User: The target is a YceI family protein from Flavobacterium: MKKLLLFPLLFLALQTVAQKKITTTNGSITFEASVPVFEEVKAINTAVTCTITLENSELICKANMRAFVFKKELMQDHFNRYYIESDRYPQAHFTGIIEKFDLKNVPETPTSYQIKGKLKIHGRTKNISIIAVLQKTKMGIVLDSQFDLNTDDYGIVIPNVIIAKISKTVATQLHFVLN

The starting minibinder has 63 residues: PPETEAERYFRLNAEAARLVARHEREGRSDRALRRAATRLLRRIMGADAPERDIREFLEFLYV

This is the structural model for those sequences.
């Protein structure tokens, strides 16, 4: 009596194909919620992590909220403690798709792409669609975008007594160099 | 037409910016500034302004 032990070394040439990705760990996000005649409400984060997975055109970005820098330390403290609540919600996270993206075909001239995905800020997730300009350069793929976000969409509360000093429409700028 | 609530908050914060600048120029104490800011809030928003609004206004005199 024989048990035919098929040892499928058929296990498997599971060649683990490492997914090719381009990435940055020093991406830049600038936002501005200034109202004319009042003090500037503007911050920059230069430690944004962003990855494009080339097989499926997936864009994943992560920004630590405590890495946003304001001119005034008090405004930065208020941002972290009262507006964004960074102890509870330490990171903004985006996952989405760059439509019609193929790395082999990214031109050396600036070219517009639609990016659609889910943006989570302050514990709230929203679907967004933005336009980004991509360009192939010797330093990698440059991604630039400008778009608006609304504080109400993310449950970010501005106290009524100072509502006149802070815009609910937040002008947002991205600059990434991925390689 | 009557001043809107939004126009009143704008005026409140514009006057608060002037109040803060004056107190800094004159070297006045934080306690004196906070009392003056409370009086300003009550003058513009009403004597019955909620304590929460007073607290938030004082916290965010500098945004």
């Amino acid at each position: 009596m024989k048990k035919l032990l098929l040892f499928p070394l058929l296990f498997l040439a599971l060649q683990t194909v490492a997914q090719k990705k381009i990435t940055t760990t020093n991406g830049s996000i600038t936002f501005e919620a200034s109202v004319p005649v009042f003090e500037e409400v503007k911050a920059i984060n230069t430690a944004v992590t962003c990855t494009i997975t080339l097989e499926n055109s997936e864009l994943i970005c992560k920004a630590n909220m405590r890495a946003f820098v304001f001119k005034k330390e008090l405004m930065q403290d208020h941002f972290n403690r009262y507006y964004i609540e960074s102890d509870r919600y330490p990171q903004a996270h985006f996952t989405g798709i760059i439509e019609k993206f193929d790395l082999k075909n990214v031109p050396e001239t600036p070219t517009s792409y639609q990016i659609k995905g889910k943006l989570k800020i302050h514990g709230r997730t929203k679907n967004i669609s933005i336009i980004a300009v991509l360009q192939k350069t010797k330093m990698g793929i440059v991604l630039d975008s400008q778009f608006d976000l609304n504080t109400d969409d993310y449950g970010i509360v501005i106290p009524n007594v100072i509502i006149a000093k802070i815009s609910k429409t937040v002008a947002t700028q991205l600059h990434f160099v991925l390689n | 037409p009557p001043e809107t609530e939004a126009e009143r908050y704008f005026r409140l914060n514009a006057e608060a910016a002037r109040l803060v600048a004056r107190h800094e120029r004159e070297g006045r104490s934080d306690r004196a500034l906070r009392r003056a800011a409370t009086r300003l809030l009550r003058r513009i928003m009403g004597a019955d302004a909620p304590e929460r609004d007073i607290r938030e206004f004082l916290e965010f005199l500098y945004v």

Where do they meet?

Model: The binder's first helix lies against target Val37, Phe38 and the stretch from Asn160 to Lys165. Its third helix and tail also reach that stretch, along with a helical patch including target Leu74, Met75, His78, Tyr82 and Tyr83. All structures and binding changes here are computed, not measured, with each outcome reflecting how a structure prediction model scores the variant's interface.

User: What does N13K do in the first helix?

Model: It brings a large predicted loss. Binder Asn13 touches target Phe38 and Lys165 and hydrogen-bonds to the backbone of Val161. The variant cannot be placed reliably; lysine is probably too long to preserve that bond.

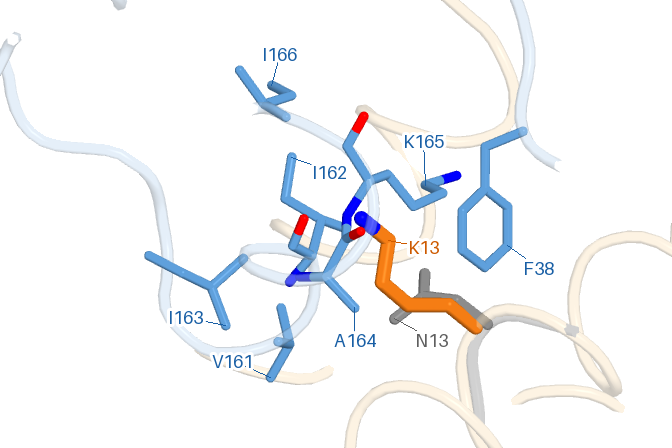
N13K overlaid on the earlier pose, with the old side chain gray, the new one orange and target residues, including Phe38, Val161 and Lys165, blue. Dashes in these pictures mark polar contacts in a single prediction; a bond that most other predictions lack is treated as absent in the text.

User: And D53E with E56Q, in the third helix?

Model: The score is essentially unchanged, so the start remains the running best. Binder residue 53 rests on target Val161 either way, and residue 56 still only grazes Pro159 and Val161.

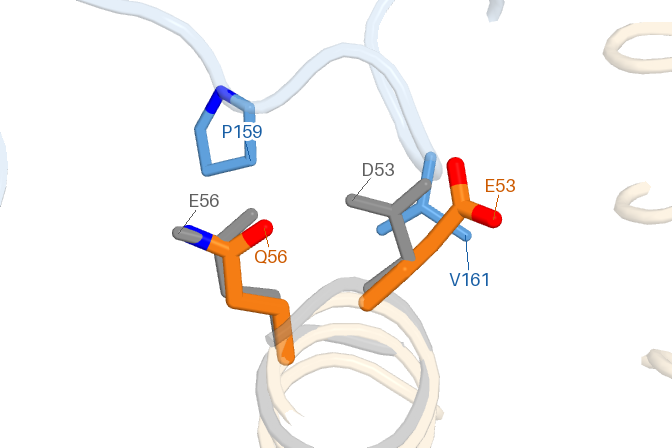
D53E and E56Q beside target Pro159 and Val161.

User: What about F60L in that helix, with Y62W in the tail?

Model: This variant is far inferior by the score and has no dependable pose. Binder Phe60 sits among target His78, Tyr82, Tyr83, Pro159 and Ile162, while binder Tyr62 touches Leu74. Losing the ring at 60 or enlarging the one at 62 could be responsible.

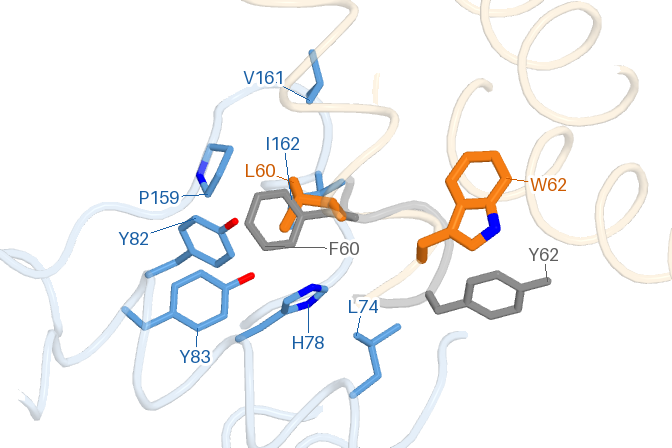
F60L and Y62W overlaid on the earlier pose, near target Leu74, His78, Tyr82 and Tyr83.

User: How does Y9R, in the first helix, fare with E56Q?

Model: The pair gives a predicted loss, with uncertain placement. Binder Tyr9 lies against target Asn160 and Val161. Since E56Q appears in an earlier neutral pair, charged arginine is the likelier cause, though it is not tested alone.

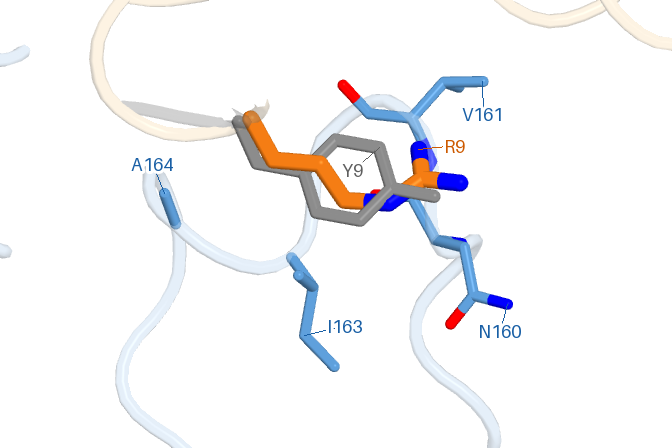
Y9R near target Asn160, Val161 and Ile163.

User: What happens with E59L and F60H in the third helix?

Model: A large predicted gain makes this the running best. Binder Leu59 keeps glutamate's contact with target Tyr82 but gives up its hydrogen bond to His78. Binder His60 touches less of the target than phenylalanine, yet stays against Ile162 and adds a hydrogen bond to Tyr83. A polar ring may suit that tyrosine's hydroxyl, though neither replacement can take sole credit. Elsewhere, binder Tyr9 reaches target Ile163, and the tail loses some contacts.

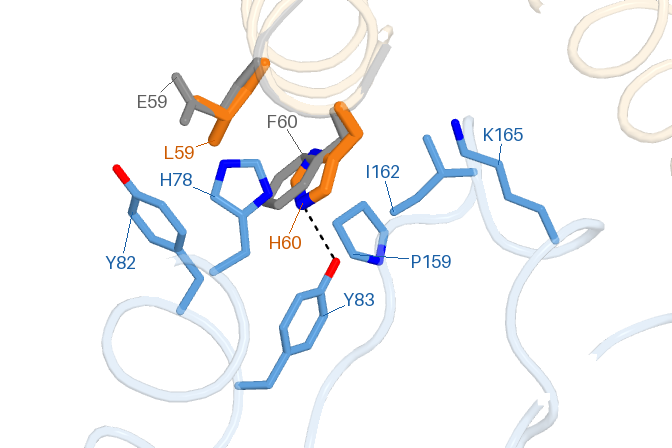
E59L and F60H among target His78, Tyr82, Tyr83 and Ile162.

User: With those carried forward, what does A17Q do in the first helix?

Model: By the score, it is far inferior. Binder Ala17 has no consistent target contact and the variant has no reliable pose, so the contacts leave this unexplained.

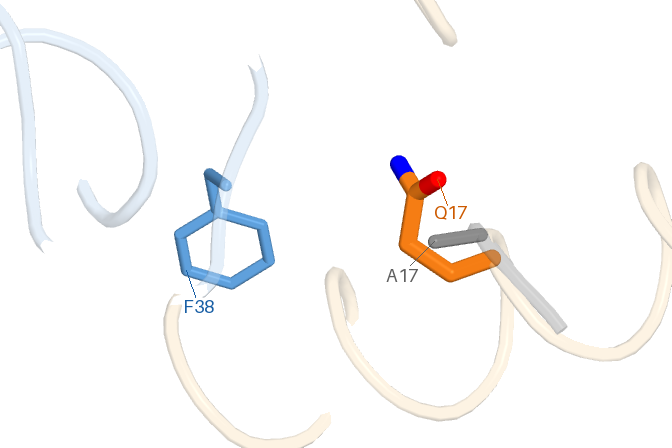
A17Q overlaid on the earlier pose, near target Phe38.

User: And F10Y, in the same helix?

Model: That is a predicted loss. Binder Phe10 nestles against target Val37, Phe38 and Ala164, whereas tyrosine loses Val37. Its hydroxyl may be unwelcome on this nonpolar patch.

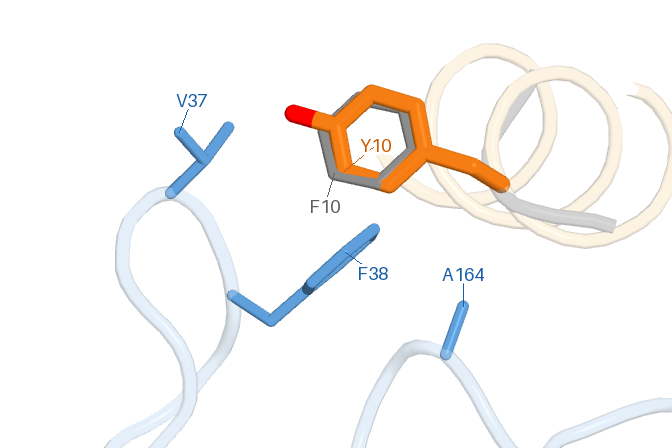
F10Y against target Val37, Phe38 and Ala164.

User: What about E56D?

Model: The predicted loss is large, and the pose becomes uncertain. In the running best, binder Glu56 leans on target Pro159. Aspartate keeps the charge but is a carbon shorter, perhaps offering too little nonpolar surface to the proline.

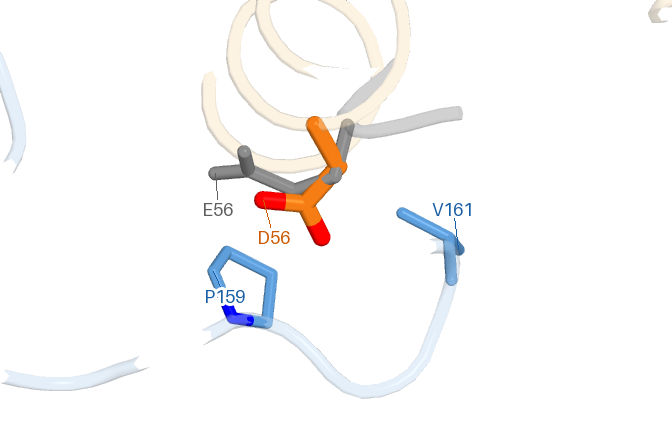
E56D beside target Pro159 and Val161.

User: How do A14Y in the first helix and V63D at the tail's tip fare?

Model: They score far below the running best, with no trustworthy placement. Binder Ala14 touches target Phe38, and binder Val63 touches Leu74 and Met75. Tyrosine could crowd the former spot, while aspartate would bring charge to the greasy latter one.

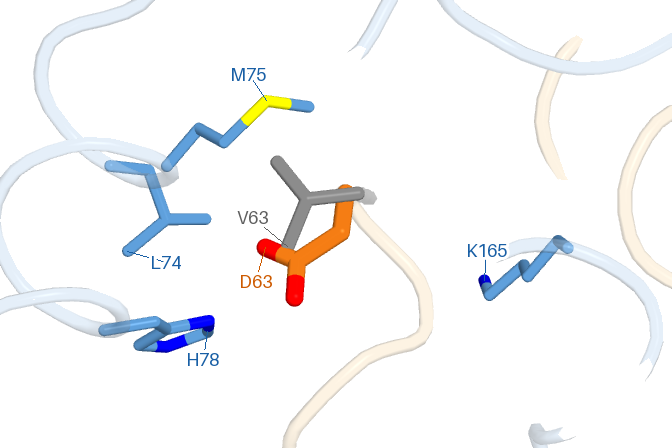
V63D overlaid on the earlier pose, near target Leu74 and Met75.

User: What does Y9V do?

Model: It yields a predicted gain and becomes the running best. Binder Tyr9 presses on target Asn160, Val161 and Ile163, which valine merely brushes. Meanwhile, binder Glu5 gains a hydrogen bond to target Asn160 and binder Leu59 reaches His78, although binder Asp53 leaves Val161. The smaller side chain may let the helices settle differently.

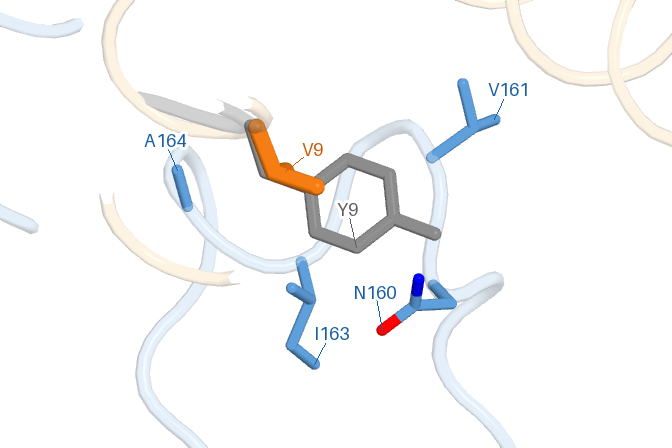
Y9V near target Asn160, Val161 and Ile163.

User: Keeping Val9, what about L12R in the first helix?

Model: A large predicted loss follows. Binder Leu12 only skims target Val161, and the variant cannot be placed with confidence. So light a contact explains little, though charge beside that valine may be unfavorable.

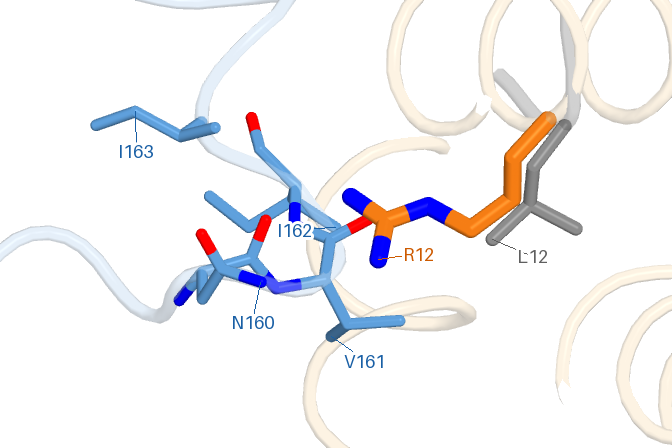
L12R overlaid on the earlier pose, near target Asn160 and Val161.

User: How does F10Y fare on this running best?

Model: Here it is far inferior by the score. Tyrosine again keeps target Phe38 and Ala164 but loses Val37, supporting the inference that this patch prefers a ring without a hydroxyl.

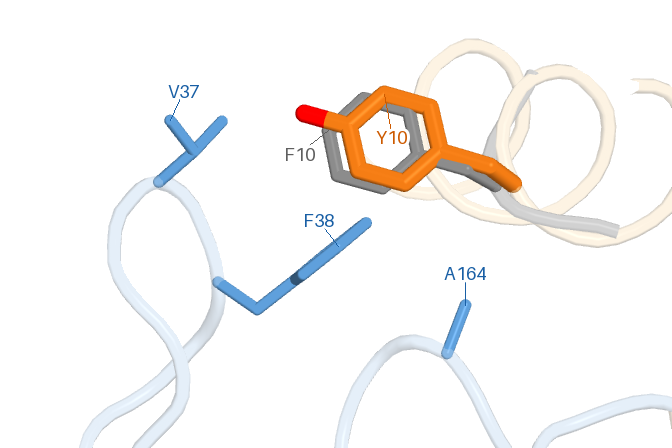
F10Y beside target Val37, Phe38 and Ala164.

User: And Y62F in the tail?

Model: It produces a large predicted loss, without a dependable pose. Binder Tyr62 only grazes target Lys72 and Leu74, so the contacts do not reveal why removing its hydroxyl matters.

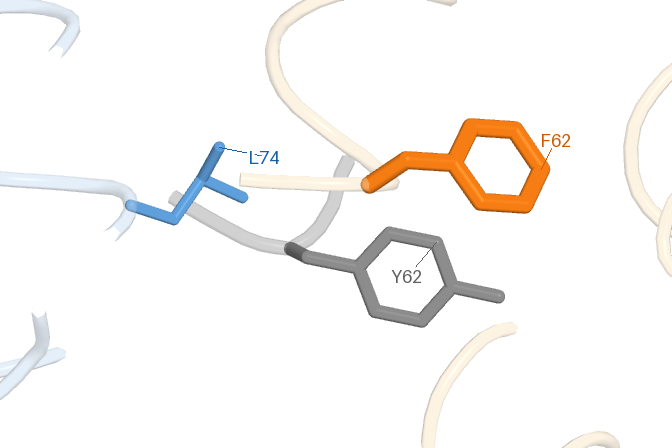
Y62F overlaid on the earlier pose, near target Leu74.

User: What happens when A17Q comes with E56I?

Model: The pair is superior by the score and becomes the running best. Where alanine has no steady partner, binder Gln17 hydrogen-bonds to the backbone of target Val37. Binder Ile56 keeps target Pro159 and adds Val161, plausibly a better match for these nonpolar residues than glutamate. Binder Leu59 loses target His78. A17Q alone scores poorly on an earlier design, so its effect seems to depend on context, and E56I is never isolated.

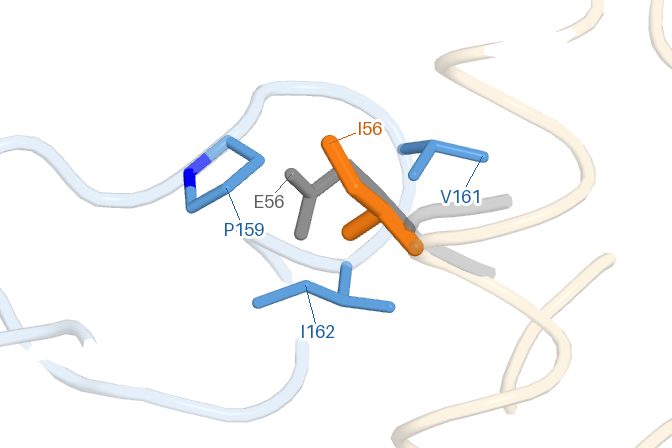
E56I against target Pro159, Val161 and Ile162.

User: With both retained, what do V9I and N13V do?

Model: Together they cause a large predicted loss and an uncertain pose. Binder Val9 makes only glancing contacts, while a valine side chain at 13 cannot reproduce asparagine's hydrogen bond to target Val161. That is a plausible cause, though the bulkier Ile9 may contribute.

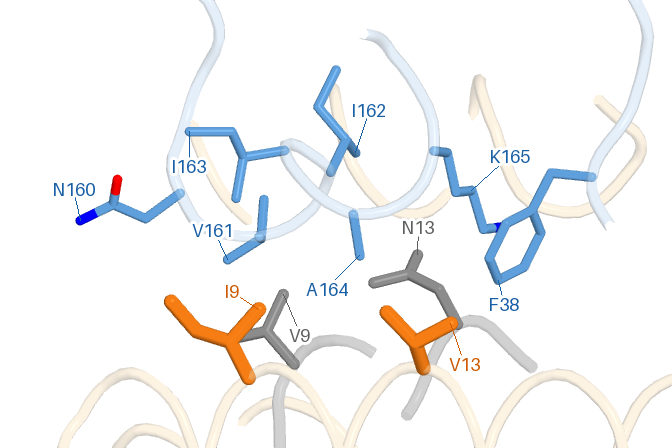
V9I and N13V near target Phe38, Val161 and Lys165.

User: And L12M with F57G, in the first and third helices?

Model: This variant is far inferior by the score and lacks a reliable placement. Binder Phe57 rests on target Val161, which binder Leu12 just brushes. Glycine removes the ring and may loosen the helix, but methionine's share cannot be separated.

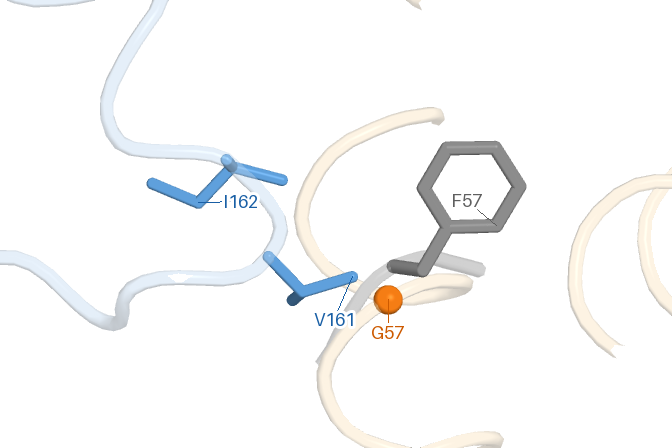
F57G overlaid on the earlier pose, near target Val161 and Ile162.

User: Which design is best overall?

Model: The one carrying Y9V, A17Q, E56I, E59L and F60H, with a confidently modelled interface and a large predicted gain over the start: PPETEAERVFRLNAEAQRLVARHEREGRSDRALRRAATRLLRRIMGADAPERDIRIFLLHLYV

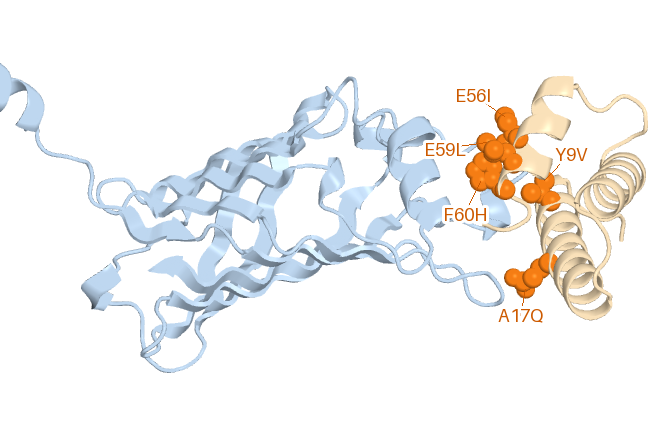
The final complex, with the target pale blue, the binder pale orange and side chains that differ from the start as orange spheres.

User: What does this target want from a binder?

Model: The predictions favor nonpolar packing alongside well-placed hydrogen bonds. In the binder's first helix, that means Phe10 against target Val37 and Phe38, small Ala14 beside Phe38, and a compact valine at 9. The amides of binder Asn13 and Gln17 bond to the target backbone, although Gln17 is favored only in a design that also has Val9 and Ile56.

In the third helix, they favor hydrophobic Ile56 and Phe57 over the target's Pro159 and Val161 patch, and Leu59 paired with a hydrogen-bonding His60 against target Tyr82 and Tyr83. The binder's tail keeps Tyr62, with nonpolar Val63 against target Leu74 and Met75.

On the binder, the predictions argue against tyrosine at 10, arginine at 12, lysine at 13, aspartate at 56 and phenylalanine at 62. Paired replacements also cast doubt on arginine at 9, bulk at 14, glycine at 57, leucine at 60 and aspartate at 63.